Designing a minibinder against a FixH family protein

The surface this binder covers includes a set of target strands, where nonpolar side chains lie among charged ones, and a neighbouring loop. The target is a FixH family protein from Bacillaceae, and the binder has 76 residues, with a helix and four strands. All structures and binding effects here are computed, not measured.

Target sequence: MKKWIAVGAIGLVAVMSGCGQPKAEKEPDVKVVEVQILADEKGKINETMPIEAKVTYGDEVVEDAEVTFELINGNEKERIQAVGQGEGIYHIEKAFKKEGTYEIIAHTNAKGMHTMPRTEIQIGENTAEDVSKPAEQESSAHEQHS

Starting binder: ENKLAEYIDYYLLYIERKYNIDFAFARMPIKIGDNTYYTWIIRDKKTNIFIFIYIMVDPGGKYYLIKIIIIYRKKQ

Predicted starting complex, target first:
């Protein structure tokens, strides 16, 4: 636990990765392709809704990505290839036929990398009381009515 | 192989959800001879800590964990 031991441990990490100097040395410049899924958190069955991904690499948008959305509800999975719209945006439109919680995964190939961020949306049937959904929004923070 | 790579991708998504951790992660395959090397680059968006996982897959589909590197805190 003396200073020599602490220096040795820090030095080991630095040797392995070329990092480890806390302030003096930047690790290799590694940018990671990042993808943000853009979709409303809630939708209605049988209503077409947009699902998009914005693909970036550092400060740049990526316009030559390949994006495929995977939509998962329980054991049911669907993959839909997105269409590039410029400015790093990749777009699909989907009308869900079943209520439930869907996972959306944006499988993205860009810059020689593969990434697949995930989000969730809720698809529910619109009832006679869906005007502004005041009651469902207050009580459904952790509950599904679908 | 690609099955392992997919499993690790989904496992990272599971970890992100389970522990409420905000990752940016990607993998990059590199072929060297008949072998494929997968490098996962995982960034904790809050701390900007990077984790690199290197796995090699031979032509028979056998995989080998080569190394894991953790890079703490970058110079601003």
């Amino acid at each position: 636990m003396k200073k020599w031991i602490a220096v040795g441990a820090i030095g080991l990490v630095a040797v392995m990765s070329g990092c480890g100097q806390p302030k003096a040395e930047k690790e290799p410049d590694v940018k990671v392709v990042e993808v943000q899924i853009l979709a409303d958190e809630k939708g209605k069955i049988n209503e077409t809704m947009p699902i998009e991904a914005k693909v970036t690499y550092g400060d740049e948008v990526v316009e030559d990505a390949e994006v495929t959305f995977e939509l998962i509800n329980g054991n049911e999975k669907e993959r839909i290839q997105a269409v590039g719209q410029g400015e790093g945006i990749y777009h699909i439109e989907k009308a869900f036929k079943k209520e439930g919680t869907y996972e959306i995964i944006a499988h993205t190939n860009a810059k020689g990398m593969h990434t697949m961020p995930r989000t969730e949306i809720q698809i529910g049937e619109n009832t006679a009381e869906d005007v502004s959904k005041p009651a469902e929004q207050e009580s459904s923070a952790h509950e599904q009515h679908s | 192989e690609n099955k392992l790579a997919e499993y690790i991708d989904y496992y990272l998504l599971y970890i992100e959800r389970k522990y409420n951790i905000d990752f940016a992660f990607a993998r990059m395959p590199i072929k060297i001879g008949d072998n494929t090397y997968y490098t996962w680059i995982i960034r904790d968006k809050k701390t900007n800590i990077f984790i690199f996982i290197y796995i090699m897959v031979d032509p028979g589909g056998k995989y080998y964990l080569i190394k894991i590197i953790i890079i703490y805190r970058k110079k601003q």

Every substitution is in the binder, and each design is built on and compared with the best design so far.

What does R17K do to a helix arginine that pairs with target E103 and lies against the like charge of target R118? Result: predicted affinity increases, and K17 is kept. The binder shifts, and the lysine forms a salt bridge with target E120 while staying near R118. Its smaller charged tip may fit better among these charges.

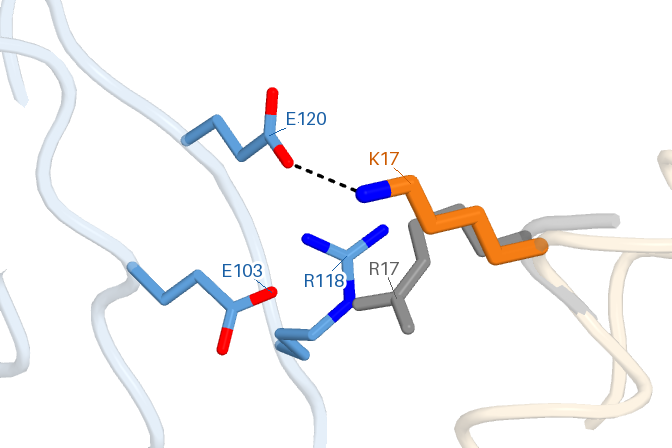
R17K beside target E103, R118 and E120, with the old side chain gray, the new one orange and target residues blue. Dashes in these pictures mark polar contacts in a single prediction; the text goes by what most predictions agree on, which may be fewer bonds.

F52, on the third strand, rests against target V30. How does F52Y fare? Result: the design ranks worse and is dropped. The tyrosine meets target P28 instead, and binder F50 also loses V30. A hydroxyl may be awkward in this nonpolar contact.

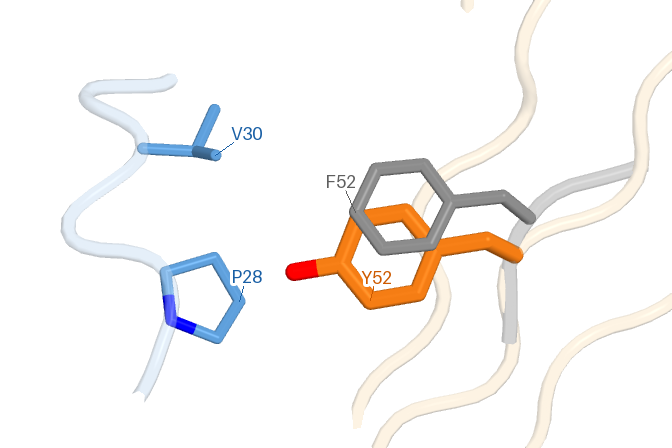
F52Y with target P28 and V30.

What about I30R, I71K and R73Q together? Of these strand residues, only R73 has a steady partner, a salt bridge with target E27. Result: the modelled interface improves, and all three carry forward. Q73 lies against target V30, K71 grazes E27, and R30 makes no lasting contact. The fourth strand may sit better along the target loop, but no single substitution can be credited.

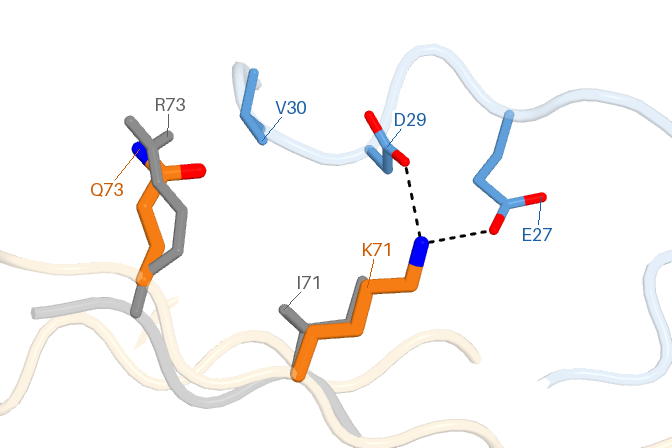
R73Q and I71K near target E27, D29 and V30.

R27, on the first strand, touches target H114 and shares a backbone hydrogen bond with it. What happens with R27V? Result: predicted affinity decreases sharply, so R27 stays. The backbone bond survives, but the packing against H114 goes, and binder L13 and K17 lose contacts as the pose moves. Valine is probably too short to cover the histidine ring.

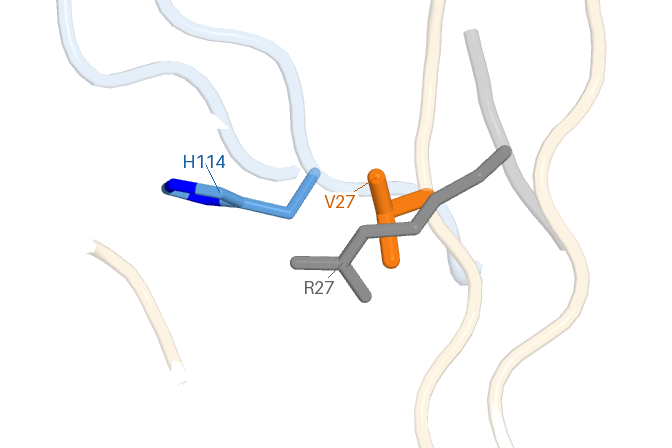
R27V beside target H114.

Y63, on the fourth strand, has no steady target contact at this stage. What does Y63L bring? Result: the substitution is computed to be unfavorable and is discarded. The binder shifts, but leucine finds no partner either, so the contacts do not explain the loss.

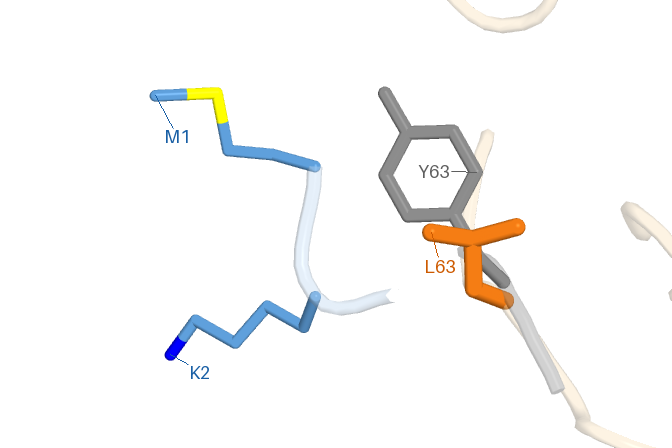
Y63L near target M1 and K2.

How do K3E, I21L and A24S act together? K3 in the helix and I21 in a loop have no steady partners, while A24 on the first strand touches target E34. Result: this design ranks better and becomes the best so far. S24 hydrogen-bonds to E34, and the other two still lack stable contacts. A hydroxyl suits a carboxylate neighbour, though its share of the gain is not isolated.

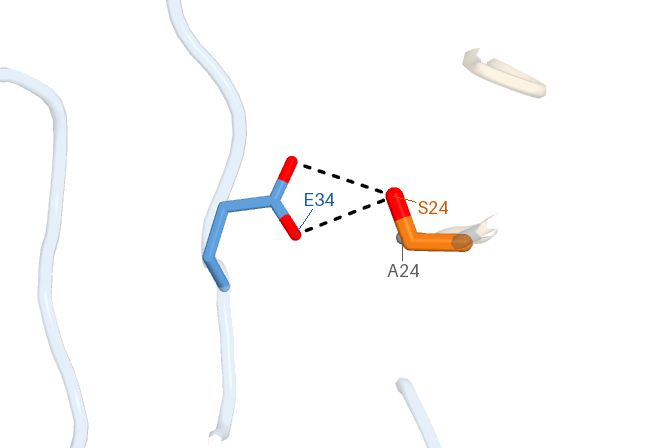
A24S beside target E34.

Y10, in the helix, hydrogen-bonds to target E70 and R79 and leans on target M116. What follows from Y10P? Result: a much weaker binder is expected, and Y10 stays. The variant cannot be placed reliably on the target. Proline removes both ring and hydroxyl, and probably disturbs the helix too.

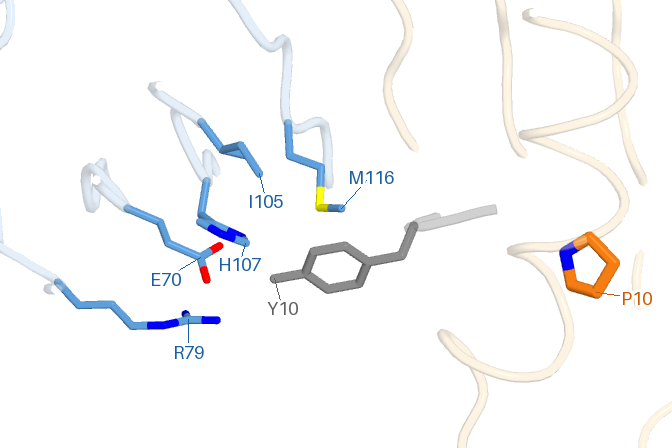
Y10P overlaid on the earlier pose, with target E70, R79, I105, H107 and M116.

L13, in the helix, nestles against target I105, M116 and R118, and I41 on the second strand touches target V32. What do L13V and I41L do? Result: the modelled interface deteriorates badly, and neither is kept. V13 misses I105, L41 touches both V30 and V32, and binder S24 loses its hydrogen bond. Valine's shorter reach is one plausible cause.

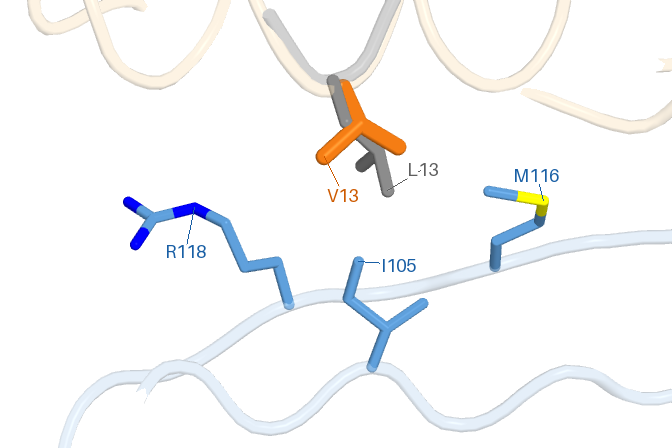
L13V with target I105, M116 and R118.

And L13I with S24G and K71I? L13 has the same three partners, S24 bonds to target E34, and K71 now touches target V30. Result: the design ranks far worse and is set aside. I13 misses R118, G24 loses E34, and I71 only brushes target E27. Isoleucine branches close to the backbone and may fit less well than leucine, but any of these losses could matter.

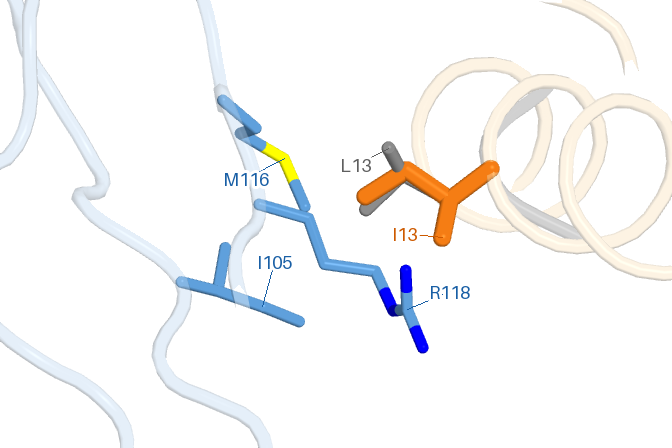
L13I with target I105, M116 and R118.

What comes of Y10F, A26T and R27L? Y10 bonds to target E70 and R79, A26 touches target M113, and R27 lies along target H114. Result: predicted affinity falls steeply, and all three are rejected. No dependable binding arrangement emerges. Losing the tyrosine hydroxyl or the long arginine could contribute, but their effects cannot be separated from the threonine's.

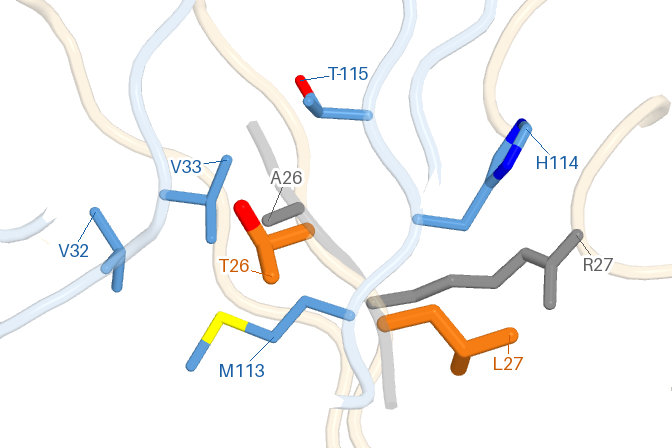
A26T and R27L overlaid on the earlier pose, with target V32, V33, M113, H114 and T115.

Where do L13M, A26F and K71R lead? L13 meets target I105, M116 and R118, A26 meets target M113, and K71 meets target V30. Result: the design ranks about the same, and the best so far stands. M13 retains all three partners, F26 adds target V32 and T115, and R71 bonds to target E27 and the P28 backbone. Binder S24 loses its bond to E34, so gains and losses may cancel.

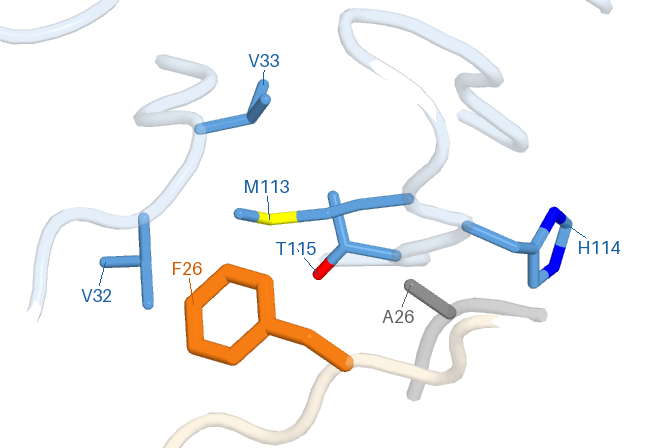
A26F among target V32, V33, M113, H114 and T115.

What if L13A is paired with F50Y, changing the leucine against target I105, M116 and R118 and a third-strand ring against target V30? Result: the pair is computed to be highly unfavorable and is dropped. Its position on the target is uncertain. Alanine probably leaves a gap at the helix contact, while tyrosine brings a polar group to a nonpolar one.

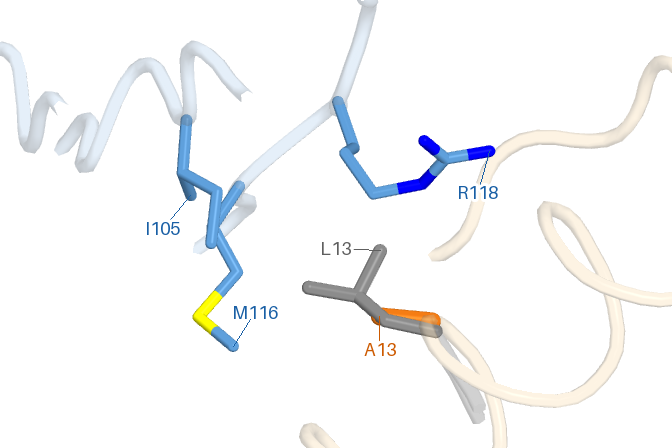
L13A overlaid on the earlier pose, with target I105, M116 and R118.

Y37 on the second strand and I69 on the fourth have no steady target contacts. What do Y37L and I69K change? Result: a stronger binder is expected, and both carry forward. K69 forms a salt bridge with target E27, while L37 remains without a partner. The charge pairing is the likelier reason, although neither substitution is tested alone.

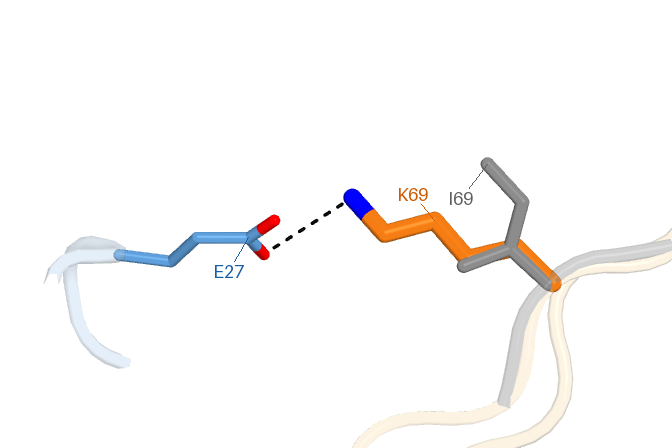
I69K beside target E27.

How about F25S, R43K and D44M? F25 rests on target M116 and bonds through its backbone to target T115, R43 pairs with target E34, and D44 touches target M16. Result: predicted affinity decreases, so these are left behind. The backbone bond and salt bridge persist, but the M116 and M16 contacts disappear, as does the hydrogen bond from binder S24. The lost packing may be responsible.

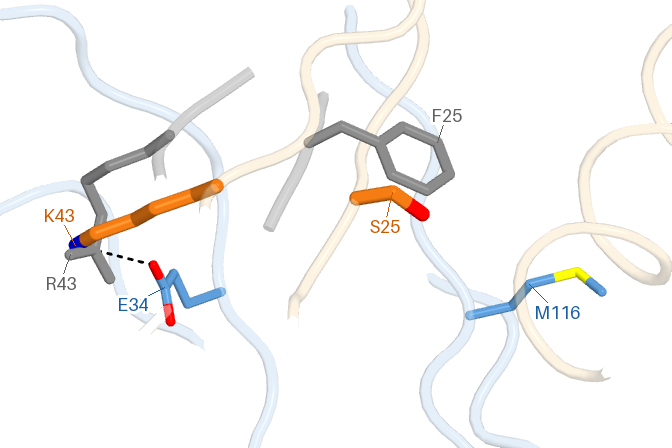
F25S and R43K with target E34 and M116.

What is the effect of D9N, Y11F and Y63W? D9 touches target M116, Y11 lies against target I5 and A9 and bonds to the I5 backbone, and Y63 now touches target M1 and W4. Result: the modelled interface deteriorates, and none is retained. N9 keeps its contact, but F11 and W63 lose theirs. A looser hold on the target's N-terminal end may explain this.

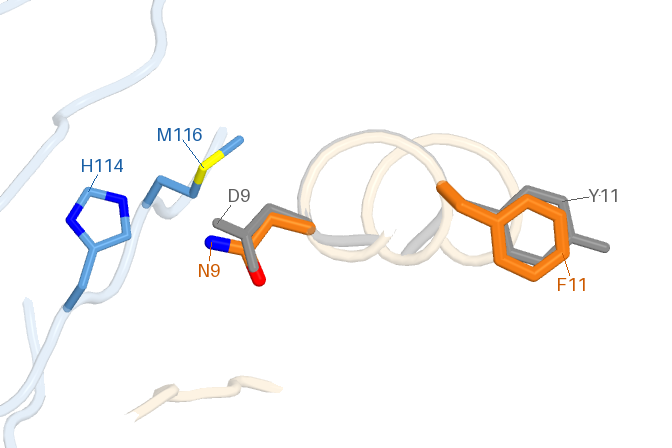
Y11F and D9N, shown with target H114 and M116.

And L12M, R43Y and Y63F? Binder L12 grazes target L12, R43 pairs with target E34, and Y63 touches target M1 and W4. Result: the design ranks worse and is not adopted. None of the new side chains holds a steady contact. Binder K45 takes over the pairing with E34, but S24 loses its bond, and the rearrangement apparently fails to compensate.

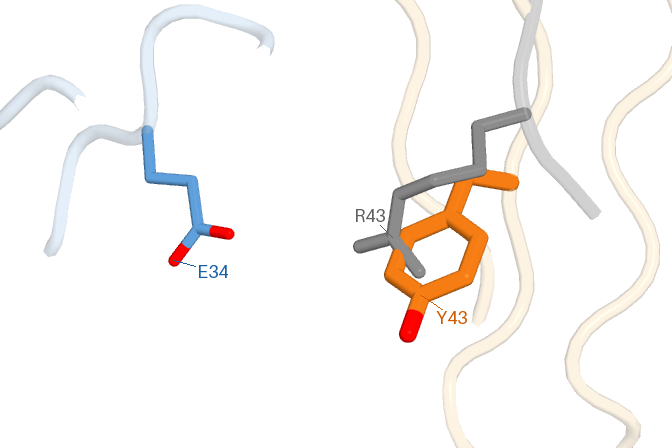
R43Y beside target E34.

The best design overall carries K3E, R17K, I21L, A24S, I30R, Y37L, I69K, I71K and R73Q. It ranks far better than the start, and its interface is predicted with confidence.

Final binder: ENELAEYIDYYLLYIEKKYNLDFSFARMPRKIGDNTLYTWIIRDKKTNIFIFIYIMVDPGGKYYLIKIKIKYQKKQ

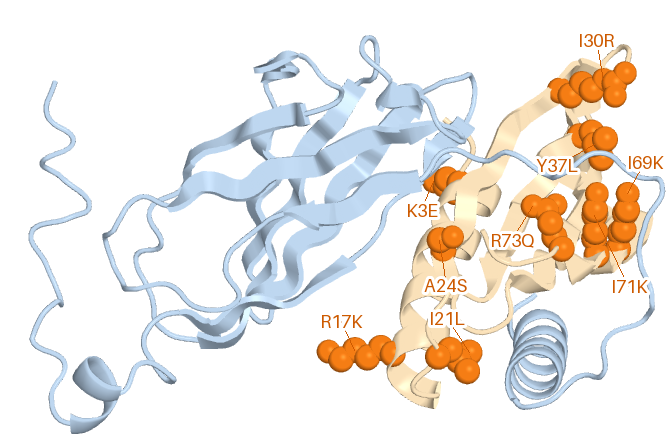
The final complex, with the target pale blue, the binder pale orange and the changed side chains as orange spheres.

What does this target want? The predictions favor a binder helix that covers target I105 and M116, with Y10 supplying a ring and a hydroxyl for target E70, and a long nonpolar side chain at binder position 13, leucine or possibly methionine. They favor lysine at 17 beside target E103 and E120. Along the first strand, they favor backbone bonds to target H114 and T115, backed by the bulk of binder F25 and R27.

Around these, the favored designs offer S24 and R43 to target E34, K69 and K71 to target E27, and F50, F52 and Q73 to target V30, and they retain tyrosines at binder positions 11 and 63. The predictions argue against proline at 10, valine at 27 and tyrosine at 52. Short or beta-branched residues at 13 also look best avoided, though that evidence comes only from combined substitutions.